Editing a minibinder against SdhE

The target is SdhE from Legionellales, an assembly factor that helps attach FAD to succinate dehydrogenase. Its sequence, possibly just one domain of the protein, is: MRNENLELARLRWQCRRGMLELDELLGRFLENHYLTASPTEQALFKELLTHNDQDLFTWLMGHQPPTDARFVALIQRIRTNA

The site comprises the target's helical residues L6, A9, R10, W13, Q14 and D53 and its loop residues R2, N3, R16, R17, G18 and H51.

Our 88-residue minibinder meets it with helices 1 and 3, and starts as: PSLSENIQATKKIMLDAFDLSIEIYEKLGLNEEELDKMLEEVFGVAEEEVKEMVAEVESEEDKERLLKLMKEMKEYFKEPIKEYAASQ

Folding the sequences together gives this model.
Amino acid sequence: MRNENLELARLRWQCRRGMLELDELLGRFLENHYLTASPTEQALFKELLTHNDQDLFTWLMGHQPPTDARFVALIQRIRTNA
Amino acid sequence: PSLSENIQATKKIMLDAFDLSIEIYEKLGLNEEELDKMLEEVFGVAEEEVKEMVAEVESEEDKERLLKLMKEMKEYFKEPIKEYAASQ
């Protein structure tokens, strides 16, 4: 029902944080895994992108676990198979 | 507010305009001319909102970055909406 091209256009801007490491990890997950992820994981990814750059960097570089346990598995996937 | 917070706020304003444009098109079924006019109006309002926020930013360098981001997003989003409309 939803137009996938519109959704990806929107998400590409949310993935552009201006930090090379973040942009690569988030962008790779978006382009390679997002459309085939479960509806639950897609919703979690969209919610994850609403967090600020410092939190995302801390979690995705592995410095600290995410404060919300719902993101733990998703962060692991983004870090390893983005 | 930090530069990072202002960047996220700018993105939110422009992304809300993108979402609203799609909603308006889906409810009204605009032709090409009507769609162009709607996009100019919706993104014009969003641009004014960003400019109001940016007016309170102290750094001139940060202002330039935020306005550039705004213009990049506006330019980027119009085409996907037009392509979506044309496919209907």
């Amino acid at each position: 029902m939803r137009n996938e091209n519109l959704e990806l256009a929107r998400l590409r801007w949310q993935c552009r944080r201006g930090m090379l490491e973040l942009d690569e990890l988030l962008g790779r997950f978006l382009e390679n895994h997002y459309l085939t992820a479960s509806p639950t994981e897609q919703a979690l990814f969209k919610e994850l992108l609403t967090h600020n750059d410092q939190d995302l960097f801390t979690w995705l570089m592995g410095h600290q676990p995410p404060t919300d346990a719902r993101f733990v598995a998703l962060i692991q996937r983004i870090r390893t198979n983005a | 507010p930090s530069l990072s917070e202002n960047i996220q706020a700018t993105k939110k304003i422009m992304l809300d305009a993108f979402d609203l444009s799609i909603e308006i098109y889906e409810k009204l079924g605009l032709n090409e001319e009507e769609l162009d006019k709607m996009l100019e109006e919706v993104f014009g309002v969003a641009e004014e909102e960003v400019k109001e926020m940016v007016a309170e930013v102290e750094s001139e360098e940060d202002k330039e970055r935020l306005l550039k981001l705004m213009k990049e997003m506006k330019e980027y989003f119009k085409e996907p909406i037009k392509e979506y409309a044309a496919s209907q």

Every structure and every change in binding here is computed, and none is measured. Each mutant is made from, and compared with, the best design so far, the parent sequence. Residues belong to the binder unless marked as the target's.

E72, in helix 3, lies against target W13 and forms a salt bridge with target R16. If we make E72→F, would you call the result a stronger or weaker binder?

Prediction: Far weaker. No reliable bound arrangement emerges. Phenylalanine cannot pair with arginine's charge, so the lost salt bridge is a likely cause.

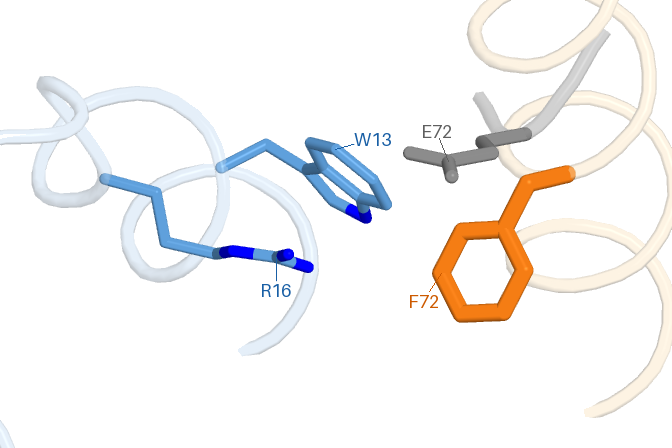
E72→F beside target W13 and R16, with the old side chain gray, the new one orange and target residues blue. Throughout, dashed lines are the polar contacts of just the one model drawn; the description keeps to bonds found in a majority of the models.

Q8, in helix 1, grazes target R17 and D53, E72 has its salt bridge, and Y76, in helix 3, rests on target A9 and W13. Should we worry about combining Q8→R, E72→Q and Y76→F?

Prediction: Yes, binding is expected to worsen. R8 finds no lasting partner, Q72 loses the bridge and only brushes target W13, and F76 keeps the packing. The bridge is again a suspect, though the edits cannot be separated.

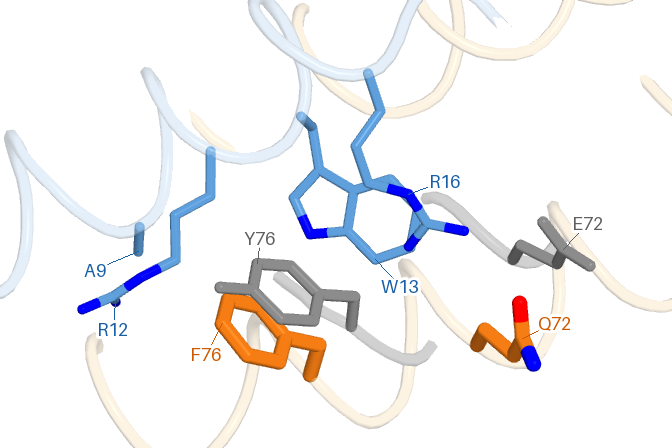
Y76→F and E72→Q with target A9, R12, W13 and R16.

I81, in helix 3, only just reaches target L6. How would you characterise the impact of I81→K on the bound state?

Prediction: It is greatly destabilised, and the binder cannot be placed with confidence. So faint a contact does not explain this; perhaps isoleucine supports the binder's own fold.

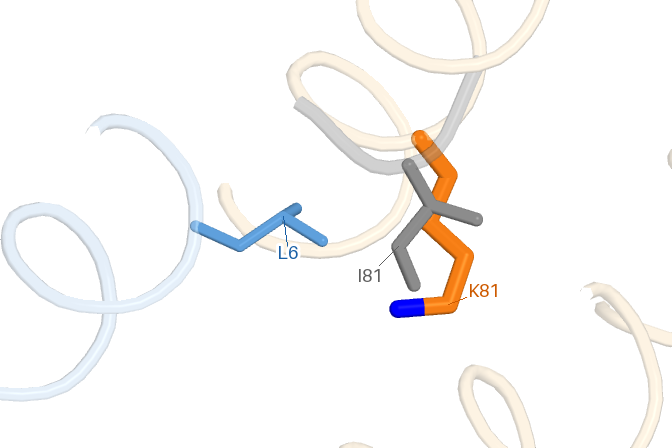
I81→K, laid onto the parent sequence's pose, near target L6.

I7, in helix 1, has no consistent contact with the target. What binding outcome do you expect from I7→R?

Prediction: Probably improved binding, and this mutant becomes the parent sequence. R7 skims target R16, R17 and G18. Elsewhere, S4 gains a hydrogen bond to target D53 and Y76 to target R12, I22 reaches target M1, and D19 stops packing against target R10. The benefit may be indirect, through a small shift in how the binder sits.

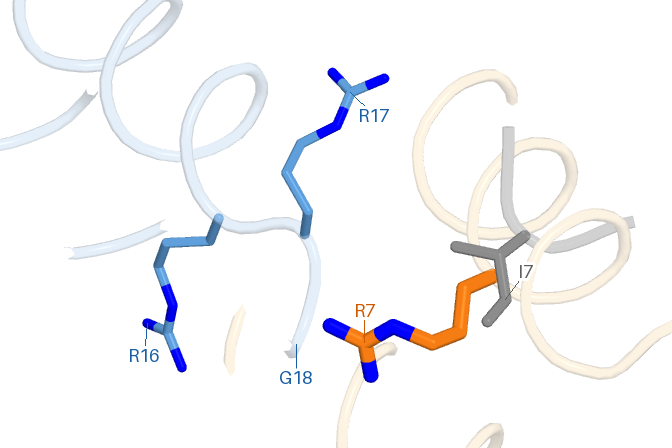
I7→R with target R16, R17 and G18.

R7 now skims that target loop, nearby K11 hydrogen-bonds to the backbone of target W13 and R16, and L69, in helix 3, leans on target W13. Would R7→N, K11→R and L69→I together make a stronger or weaker binder?

Prediction: Weaker. The new side chains make only glancing contact, and the hydrogen bonds from positions 4, 11 and 76 disappear. Lysine may fit the backbone site better than arginine's broad tip, but any of these edits could contribute.

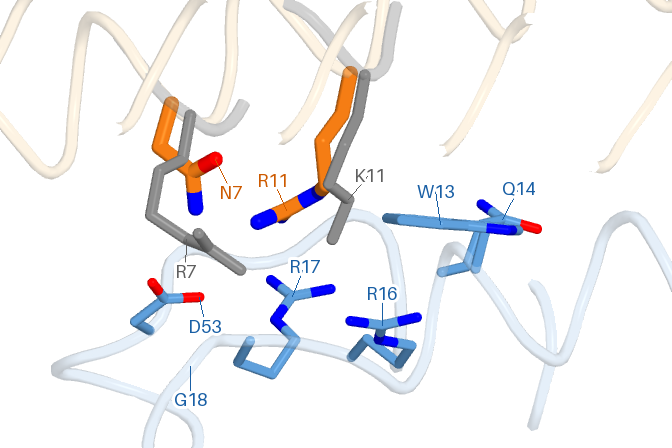
K11→R and R7→N with target W13, Q14, R16, R17, G18 and D53.

K12, in helix 1, has no regular partner on the target. Might K12→R wreck binding?

Prediction: No, it seems to leave binding alone. The arginine also stays unengaged and keeps the charge. D19 regains its packing against target R10, while I22 leaves target M1. We keep the parent sequence.

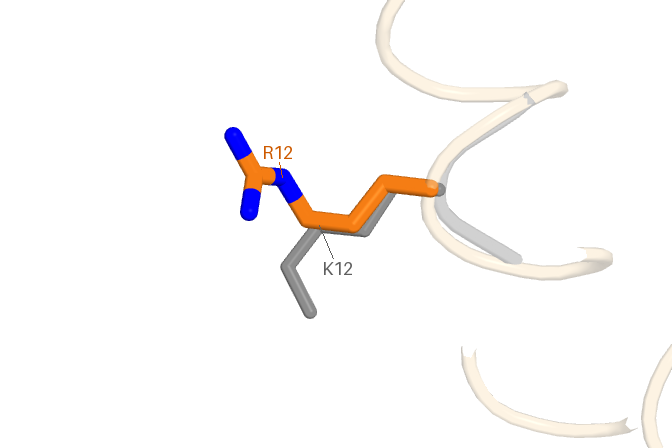
K12→R, with no target residue close enough to draw.

Y76 lies against target A9 and W13 and hydrogen-bonds to target R12. What does Y76→D do to the bound state?

Prediction: Its stability is essentially unaltered, so the edit is not kept. D76 packs against target W13 and hydrogen-bonds to it, which plausibly offsets losing tyrosine's other contacts and the contact of F77 with target A9.

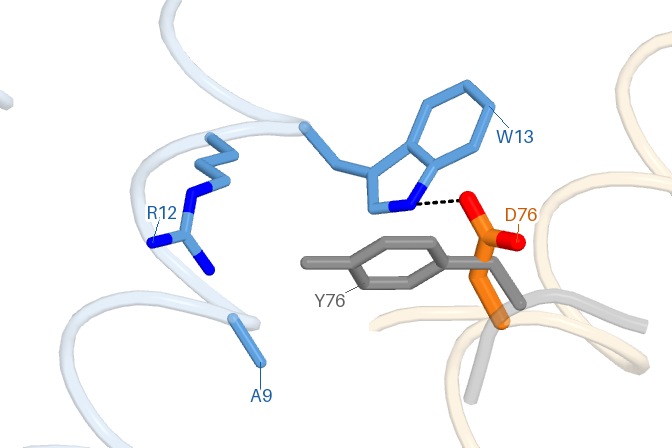
Y76→D with target A9, R12 and W13.

In helix 1, S4 hydrogen-bonds to target D53 and F18 covers target M1, L6 and R10, while in helix 3 L69 meets target W13. What do you expect from S4→G, F18→H and L69→F together?

Prediction: Probably much diminished binding, with no trustworthy model of the complex. Removing a hydroxyl, making a nonpolar contact more polar and crowding the tryptophan could each be responsible.

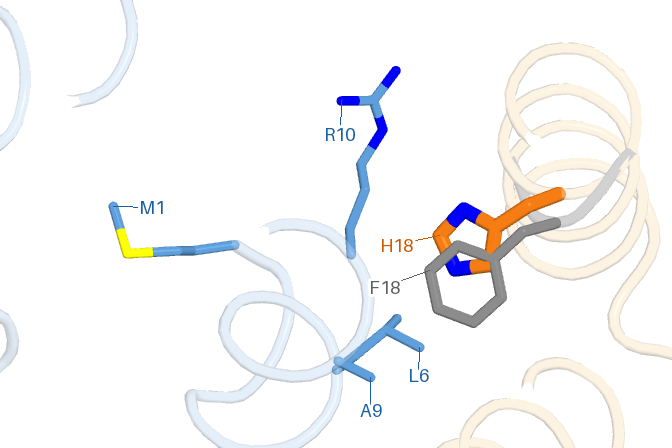
F18→H with target M1, L6, A9 and R10.

Return to Y76, among target A9, R12 and W13. Is the Y76→G mutant a stronger or weaker binder?

Prediction: Weaker. Glycine hardly reaches target W13, I22 leaves target M1, and F77 leaves target A9. Without a side chain here, the tryptophan is presumably less well held.

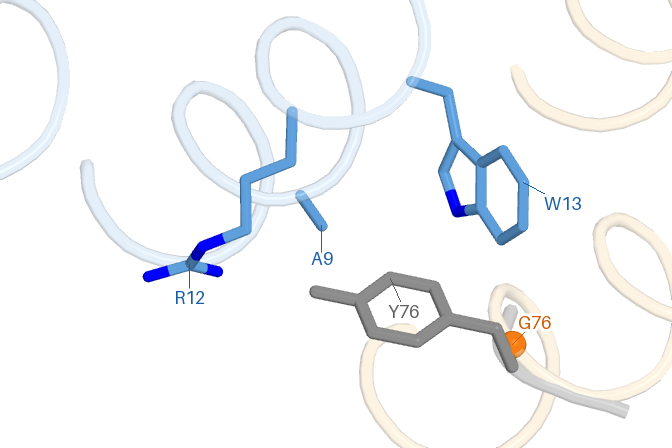
Y76→G with target A9, R12 and W13.

L15, in helix 1, nestles against target R10 and Q14. Should L15→Q worry us?

Prediction: Yes, binding is expected to worsen sharply. Q15 hydrogen-bonds to target Q14 and the backbone of target R10, but packing is lost at I22, E72 and F77. The new bonds probably fail to repay the cost of taking an amide out of water, a cost leucine avoids.

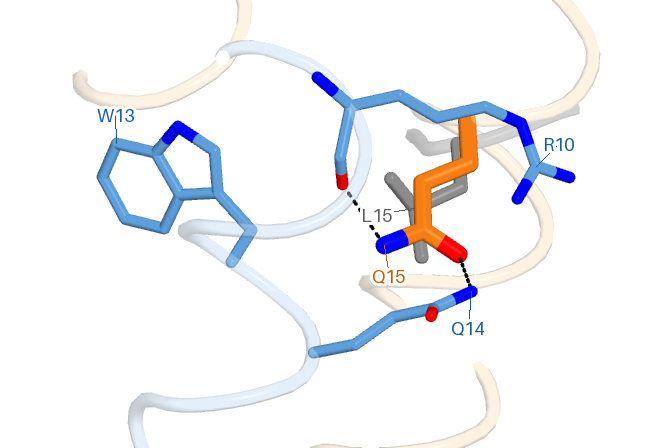
L15→Q with target R10, W13 and Q14.

The binder's own A9, in helix 1, makes no sustained target contact. How does A9→R affect the bound state?

Prediction: It is about as stable as before, and the parent sequence stays. The arginine finds no partner either, which probably explains the indifference.

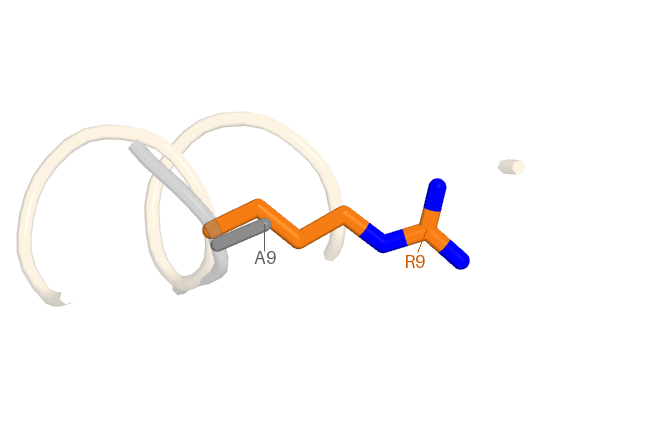
A9→R, with no target residue near enough to show.

P80, in helix 3, sits against target A9. What is the likely outcome of P80→L?

Prediction: Probably diminished binding. Leucine meets target L6 instead, I22 and E72 lose packing, and Y76 loses its bond to target R12. The branched side chain may nudge the helix out of position.

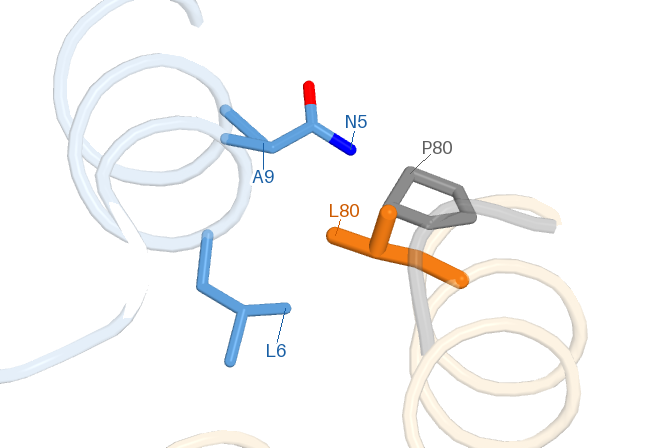
P80→L with target N5, L6 and A9.

Y76 still contacts target A9, R12 and W13. Would Y76→I bind more strongly or more weakly?

Prediction: Far more weakly. Isoleucine keeps only the packing against target W13; Y84 gains contact with target R2, but I22 and F77 lose packing. Since aspartate is tolerated and even glycine costs less, nonpolar bulk seems insufficient. Isoleucine offers no side-chain hydrogen bond, and its branching may fit poorly.

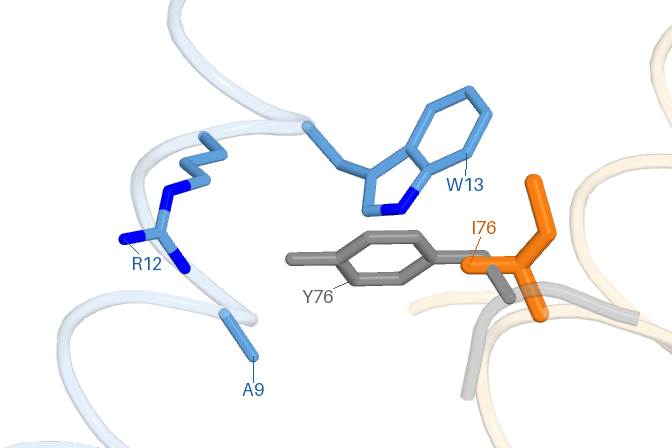
Y76→I with target A9, R12 and W13.

E49, in helix 2, and E58, in a loop, do not engage the target, while F77, in helix 3, presses on target A9 and W13. Could E49→K, E58→D and F77→L together spoil binding?

Prediction: No, they should enhance it, and all three enter the parent sequence. L77 stays against target W13, although I22 leaves target M1, E72 leaves target W13 and Y76 leaves target A9. These contacts do not explain the gain, and no single edit can take the credit.

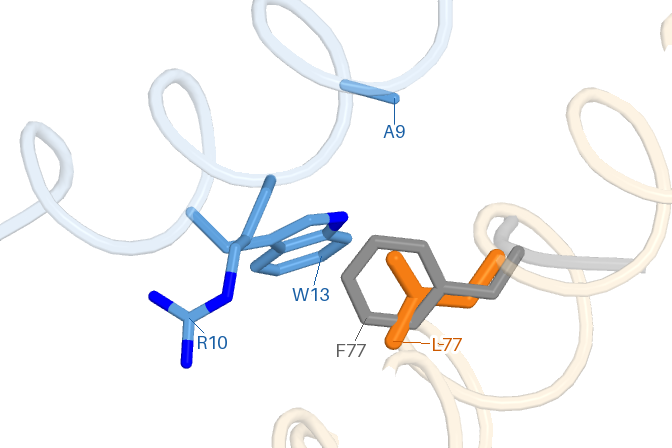
F77→L with target A9, R10 and W13.

In this new parent sequence, Y76 simply rests on target W13. How would you characterise the impact of Y76→D here?

Prediction: The bound state is stabilised, and the edit is carried forward. Aspartate keeps the packing and adds a hydrogen bond to target W13. The same edit is neutral in the earlier background, perhaps because tyrosine has more to lose there. An edit's value can depend on the sequence around it.

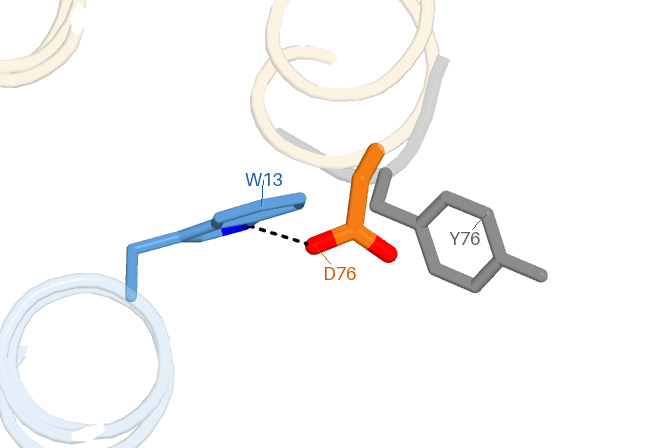
Y76→D with target W13.

P80 continues to lie against target A9. What do you expect from P80→Q?

Prediction: Probably unchanged binding, so proline stays. Glutamine preserves the contact with target A9, though L15 slips off target W13. Set beside the leucine mutant, this suggests that staying on target A9 matters more than proline itself.

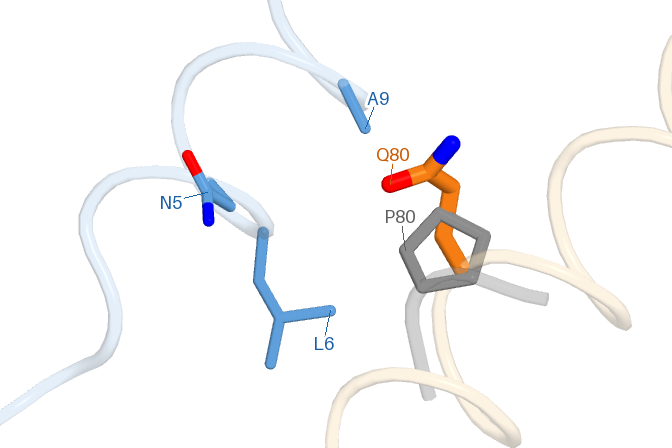
P80→Q with target N5, L6 and A9.

The best design carries I7→R, E49→K, E58→D, Y76→D and F77→L. It has a confidently modelled interface and is predicted to bind far better than the starting design: PSLSENRQATKKIMLDAFDLSIEIYEKLGLNEEELDKMLEEVFGVAEEKVKEMVAEVDSEEDKERLLKLMKEMKEDLKEPIKEYAASQ

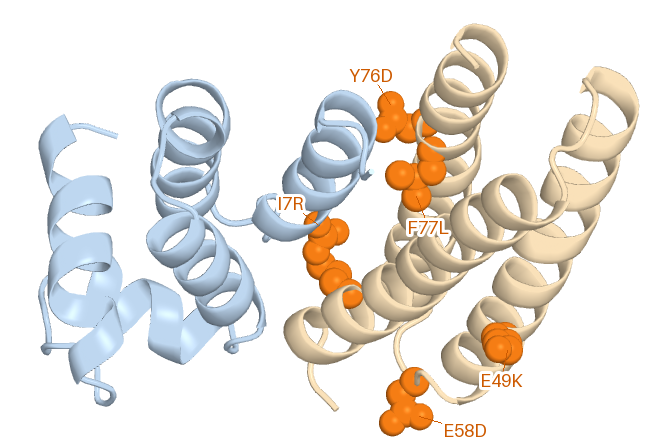
The final complex, with the target pale blue, the binder pale orange and side chains that differ from the start as orange spheres.

So what does this target want? The predictions favor nonpolar side chains around target W13, supplied by L15, L69, M73 and L77, with D76 adding a hydrogen bond. F18, I22 and Y84 cover target L6, and proline or glutamine at position 80 meets target A9. Polar contacts surround this packing: acidic D19 and E72 pair with target R10 and R16, K11 bonds to the backbone of target W13 and R16, and S4 bonds to target D53. Arginine is favored over isoleucine at position 7, despite its light contact.

The predictions argue against trading the charge at 72 for an aromatic ring, a polar amide at 15, lysine at 81, leucine at 80, and glycine or isoleucine at 76. They also favor retrying a neutral edit once its neighbours have changed.